# Mutations in an antibody Fv modelled against a DUF4214 domain

The target was a DUF4214 domain-containing protein from unclassified Candidatus Arthromitus, and the sequence used may represent just one of its domains.

Target sequence: MRLDTENHKDYISSITLLYKNVFQREPDNEGLTYWNDQLNTGLSFGDMLKQWGESEEFREKYIIIRRYTF

The binder was an antibody Fv, with a heavy chain (HC) and a light chain (LC), each numbered sequentially rather than by an antibody scheme.

Starting design: VH: EVQLVESGGGLVQPGGSLRLSCAASGFTFSSYGMHWVRQAPGKGLEWVASIYPGSGSTSYADSVKGRFTISADTSKNTAYLQMNSLRAEDTAVYYCARGLRIPFGGPLIAYWGQGTLVTVSS VL: DIQMTQSPSSLSASVGDRVTITCRASQSISSRLAWYQQKPGKAPKLLIYSASTLQSGVPSRFSGSRSGTDFTLTISSLQPEDFATYYCQQNYDTPYTFGQGTKVEIK

The target site was mostly helical. It combined aromatic residues (Y19, F23, Y34, W35 and W52) with acidic ones (D28, E30, E54, E56, E57 and E60) and the basic loop residue R25. All structures and binding outcomes described here were computed, not measured. Each variant added one mutation to the best design so far and was compared with it.

1. HC L100F, in CDR-H3, gave a large predicted loss. The leucine had only grazed target E30, and with phenylalanine the complex could not be modelled reliably. The rigid ring may have been too bulky for this part of the loop, but no dependable contacts were available to confirm that. The starting design was retained.

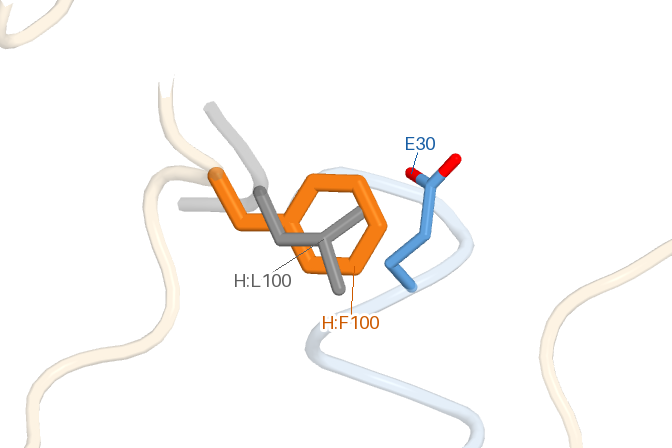
HC L100F near target E30, with the old side chain in gray, the new one in orange and target residues in blue. Dashes in these pictures mark polar contacts in a single prediction; the discussion ignores those that don't recur across predictions.

2. HC Y32V, in CDR-H1, left predicted binding about the same. The tyrosine had hydrogen-bonded to target D28, whereas the short, nonpolar valine made no consistent target contact. The salt bridge between HC R101 and target E57 also disappeared, suggesting that neither interaction was decisive on its own. The mutation was not kept.

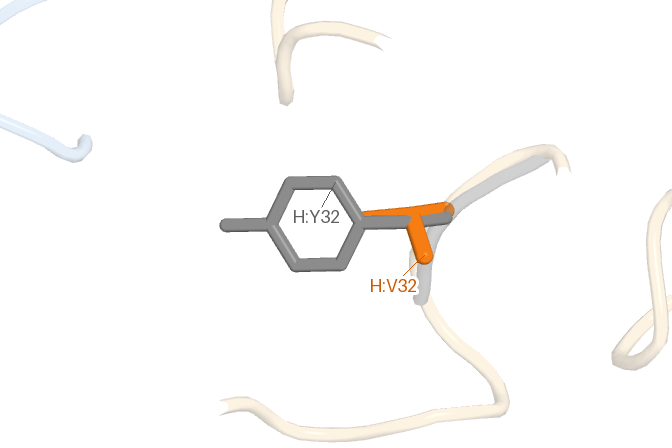
HC Y32V, with the old binder superposed on the new pose and no target residue near enough to draw.

3. HC Y111F, in CDR-H3, produced no clear predicted change. Removing the hydroxyl reduced a hydrogen bond with target E30 to a glancing contact, while HC I102 gained packing against target G31 and LC S50 against target Y34. Either the bond contributed little or the new packing offset its loss. Tyrosine was retained.

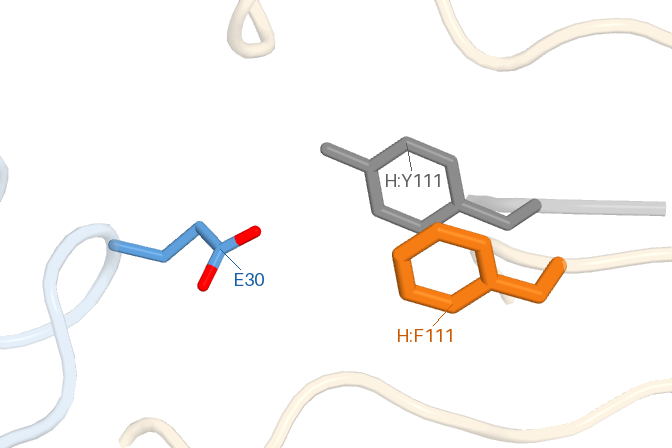
HC Y111F beside target E30.

4. HC R101Y, in CDR-H3, made a far poorer predicted binder. The arginine had formed a salt bridge with target E57 and lain against target R25, despite their shared positive charge. With tyrosine, no trustworthy pose emerged. A neutral ring probably could not replace a long, flexible, charged side chain here, and arginine stayed.

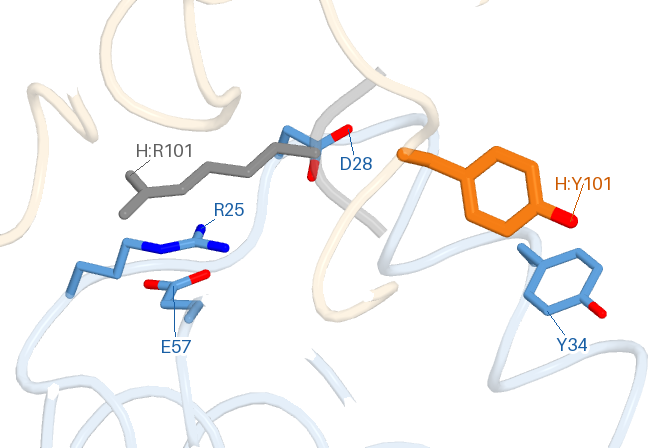
HC R101Y among target R25, D28, Y34 and E57.

5. HC S57R, in CDR-H2, brought a predicted gain. Serine had scarcely reached target E56, but arginine packed against it and formed a salt bridge. LC S50 also gained packing on target Y34. Pairing with the glutamate apparently outweighed any repulsion from nearby target R59. This variant became the best design so far.

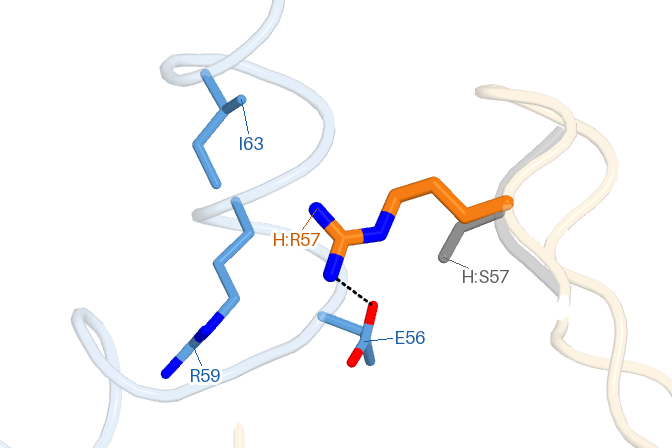
HC S57R with target E56, R59 and I63, the old binder superposed on the new pose.

6. HC Y32L was about level with that design in predicted binding. The tyrosine now only brushed target D28, and leucine made no lasting contact. As with valine, the salt bridge from HC R101 to target E57 was lost without evident cost. The aromatic ring at this position seemed dispensable, but replacing it offered no advantage, so it remained.

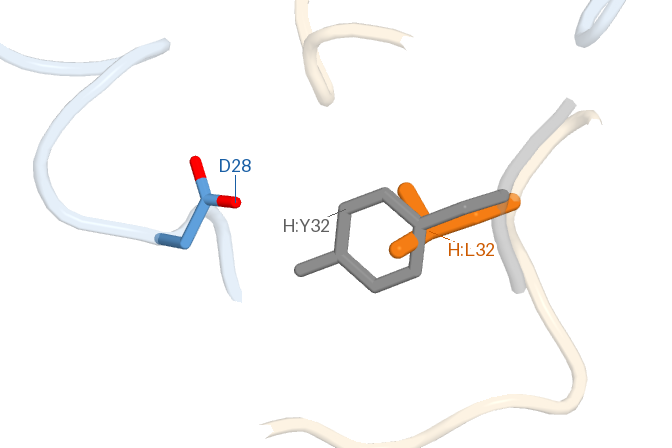
HC Y32L near target D28.

7. HC F104M, in CDR-H3, yielded a better predicted binder. Phenylalanine had made only light contact with target Y34, Q51 and S55, whereas methionine packed against target Y34 and W35. Its flexible, sulfur-containing side chain suits aromatic surfaces and could probably settle where the rigid ring could not. The best design so far now carried both HC S57R and HC F104M.

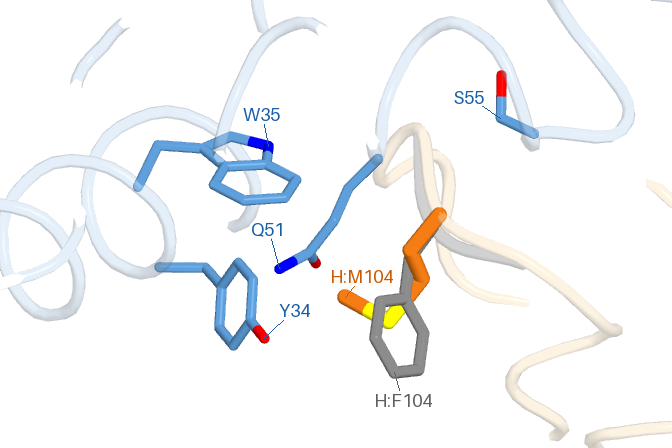
HC F104M among target Y34, W35, Q51 and S55.

8. HC I102V, in CDR-H3, resulted in a predicted loss. Both side chains packed against target E30, Y34 and W35, so a change of partners did not explain it. Valine is one carbon smaller and may have filled the space against the aromatic rings less completely. Isoleucine was kept.

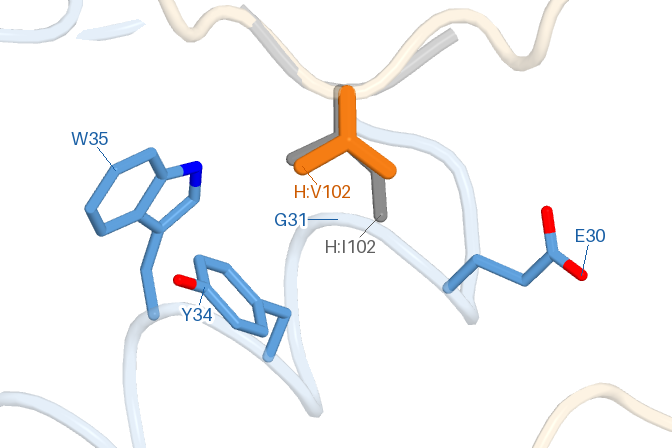
HC I102V with target E30, G31, Y34 and W35.

9. With HC I102M, the predicted loss was large. Isoleucine's packing on target E30, Y34 and W35 gave way to a complex too uncertain to interpret. Methionine is also hydrophobic, but longer and unbranched. Together with the valine result, this suggested that the position needed isoleucine's particular size and shape, and the mutation was discarded.

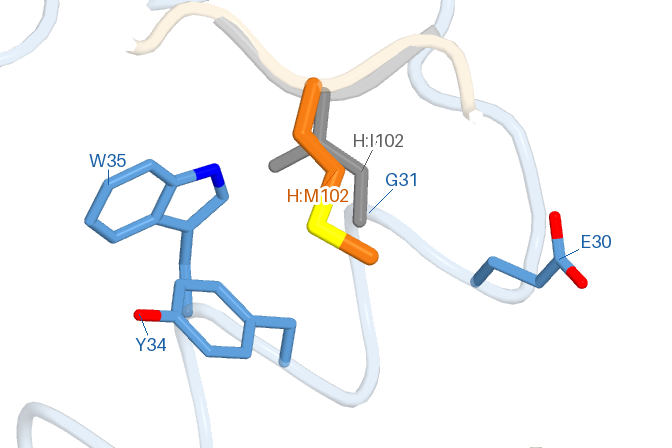
HC I102M with target E30, G31, Y34 and W35.

10. HC P103A, in CDR-H3, was a much poorer predicted binder. Proline had nestled against target Y19, F23, W35 and W52, and the alanine variant could not be placed with confidence. A proline ring packs well on aromatic faces and also restrains the backbone. Alanine probably sacrificed both benefits, and proline was retained.

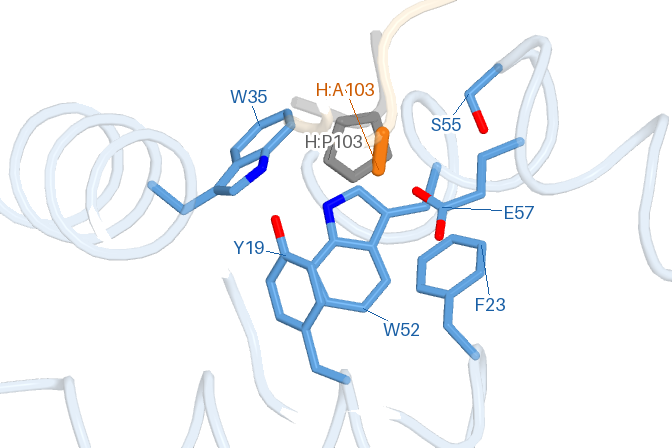
HC P103A among target Y19, F23, W35, W52, S55 and E57.

11. HC M104V caused a large predicted loss. Valine still packed against target Y34 and W35, as methionine had, so the contacts alone did not account for the result. Its short, branched side chain may have fitted the rings less closely or strained the loop. Methionine stayed in place.

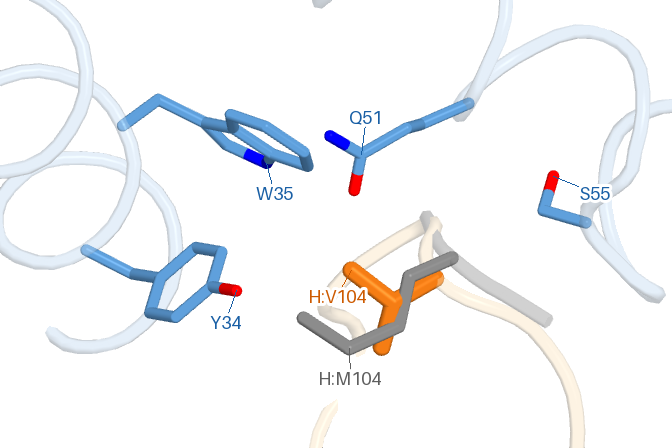
HC M104V among target Y34, W35, Q51 and S55.

12. HC R101S also gave a far poorer predicted binder and was rejected. No reliable pose remained to compare with arginine's contacts at target R25 and E57. Serine lacks both the reach and the charge of arginine. Since a small neutral residue fared badly, as the large tyrosine had, excess bulk was unlikely to be the common cause.

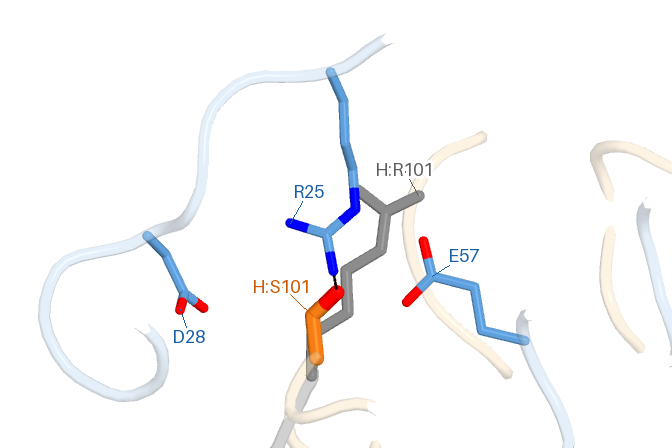
HC R101S near target R25, D28 and E57.

13. For HC M104D, the outcome was a large predicted loss. Methionine had lain against target Y34 and W35, but the aspartate variant had no dependable pose. A short carboxylate is costly to strip of water and was probably ill suited to this aromatic patch on an acidic site. The mutation was dropped.

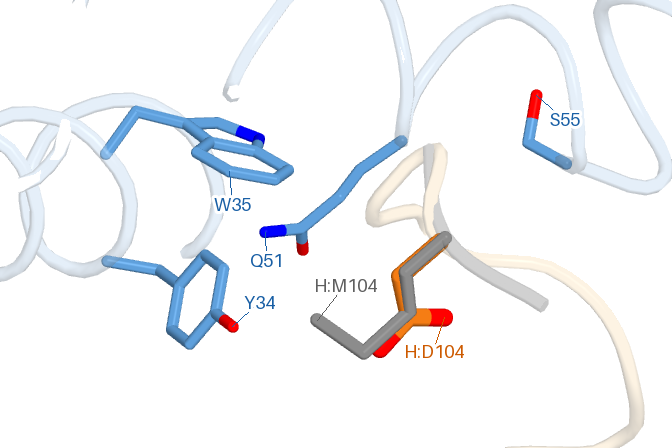
HC M104D among target Y34, W35, Q51 and S55.

14. HC R101E made a much poorer predicted binder. Glutamate formed a backbone hydrogen bond with target R25, but placed a negative charge beside target E57, arginine's former salt-bridge partner. Elsewhere, HC R57 packed on target E60, HC L100 packed on target E30, and the backbones of HC G105 and target E56 hydrogen-bonded. These additions apparently could not offset the charge reversal, and arginine was kept.

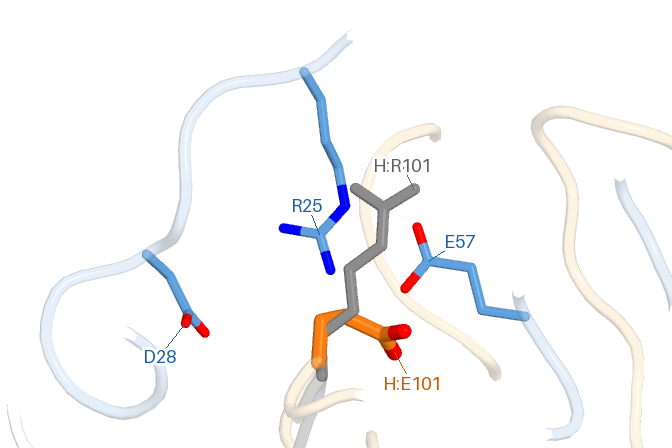
HC R101E near target R25, D28 and E57.

15. HC R101D likewise produced a large predicted loss and was set aside. Aspartate formed a salt bridge with target R25, packed on target Y19 and D28, and hydrogen-bonded to both through backbone groups. However, its charge lay close to target D28 and E57. HC R57 exchanged its salt bridge with target E56 for added packing on E60, while HC Y32 hydrogen-bonded to target D28 and HC R98 paired with target E30. Matching the nearby arginine seemed a poor trade for confronting the surrounding carboxylates.

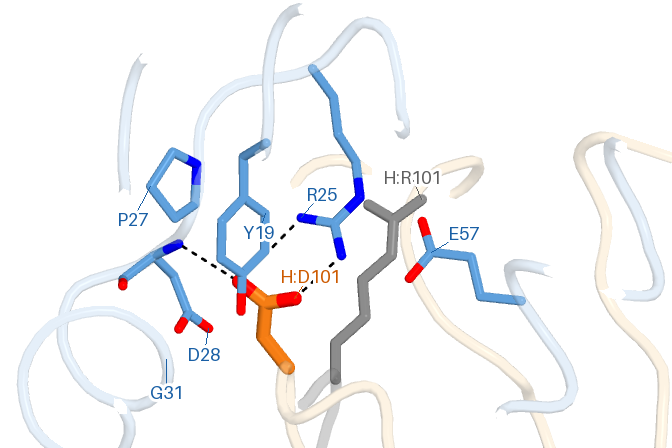
HC R101D among target Y19, R25, P27, D28, G31 and E57.

16. HC S55G, in CDR-H2, led to a predicted loss. Serine had packed against target E60, and glycine kept no steady contact. New salt bridges joined HC R57 to target E60 and HC R98 to target E30, and HC Y32 hydrogen-bonded to target D28. The lost packing, or glycine's greater backbone freedom, may have outweighed them. Serine was retained.

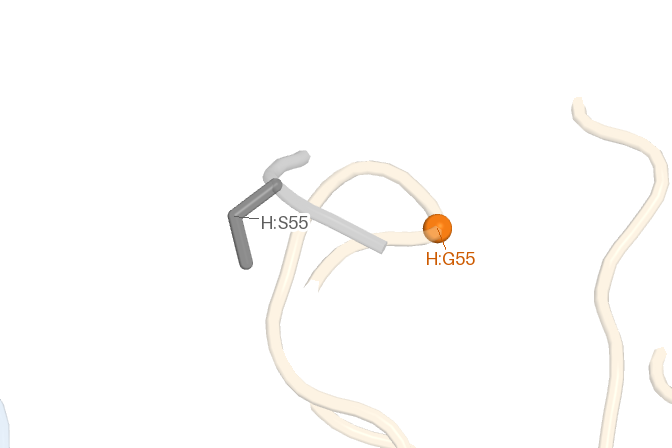
HC S55G, with the old binder superposed on the new pose and no target residue within drawing range.

17. HC G105I, in CDR-H3, was a poorer predicted binder. Glycine had skimmed target Q51, E54 and S55, whereas isoleucine packed on E54. HC S55 gained a hydrogen bond to target E56, but LC R32 lost its salt bridge with target E54. The added bulk may have displaced a charged partner better suited to that glutamate. Glycine remained.

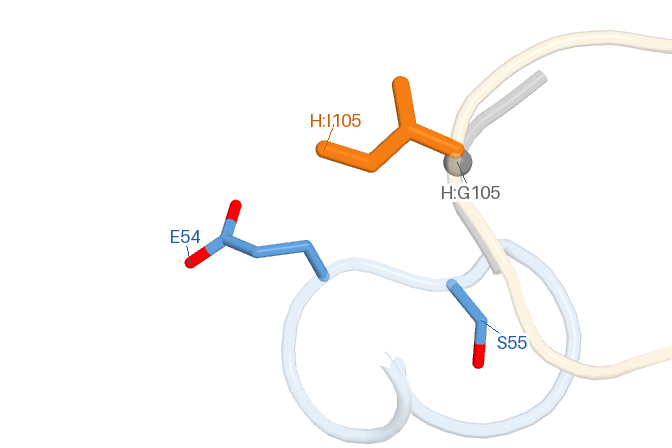
HC G105I beside target E54 and S55.

18. LC Y49L, in the framework, gave a predicted loss. Both residues packed against target Y34, leaving the cause unresolved by the contacts. Tyrosine's broad, flat ring may have offered a better surface than leucine's branched side chain. The mutation was not adopted.

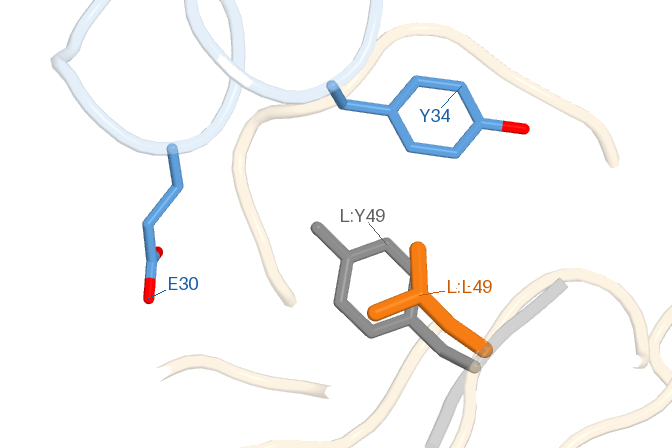
LC Y49L near target E30 and Y34.

The best design overall was variant 7, carrying HC S57R and HC F104M. It was a far better predicted binder than the starting design, although its interface was modelled with only moderate confidence.

Final design: VH: EVQLVESGGGLVQPGGSLRLSCAASGFTFSSYGMHWVRQAPGKGLEWVASIYPGSGRTSYADSVKGRFTISADTSKNTAYLQMNSLRAEDTAVYYCARGLRIPMGGPLIAYWGQGTLVTVSS VL: DIQMTQSPSSLSASVGDRVTITCRASQSISSRLAWYQQKPGKAPKLLIYSASTLQSGVPSRFSGSRSGTDFTLTISSLQPEDFATYYCQQNYDTPYTFGQGTKVEIK

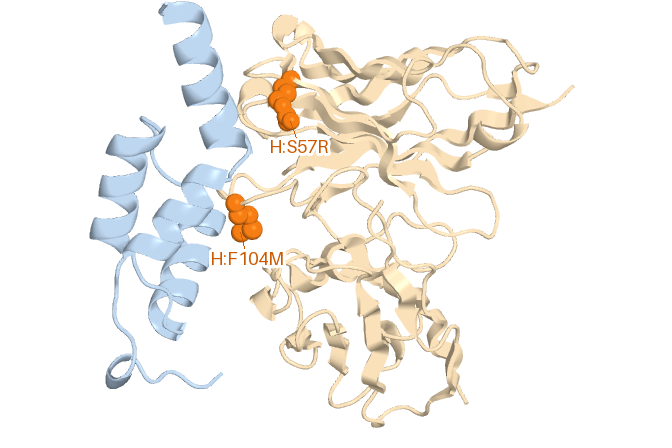
The final complex, with the target in pale blue, the binder in pale orange and side chains differing from the start as orange spheres.

Against this target, the predictions favored a closely fitted, nonpolar CDR-H3 tip on the aromatic patch. HC P103 met target Y19, F23, W35 and W52, while branched HC I102 and flexible HC M104 covered target Y34 and W35. The light chain enclosed target Y34 with aromatic LC Y49 and the small polar residues LC S50 and T53.

Around that patch, the predictions favored long, positive side chains facing glutamates: HC R57 at target E56, HC R101 at target E57, and LC R32 at target E54, though the last was never mutated. HC Y52 and S55 packed on target E56 and E60, respectively, and LC Q55 hydrogen-bonded to target E30. HC Y32 and Y111 tolerated the substitutions tried.

The models argued against smaller side chains at HC 102 to 104, methionine at HC 102, neutral or acidic replacements for HC R101, and added bulk at HC 100 or 105. They also disfavored removing the side chain of HC S55 or the ring of LC Y49. Throughout, suitable shape and charge appeared to matter more to predicted binding than simply adding contacts.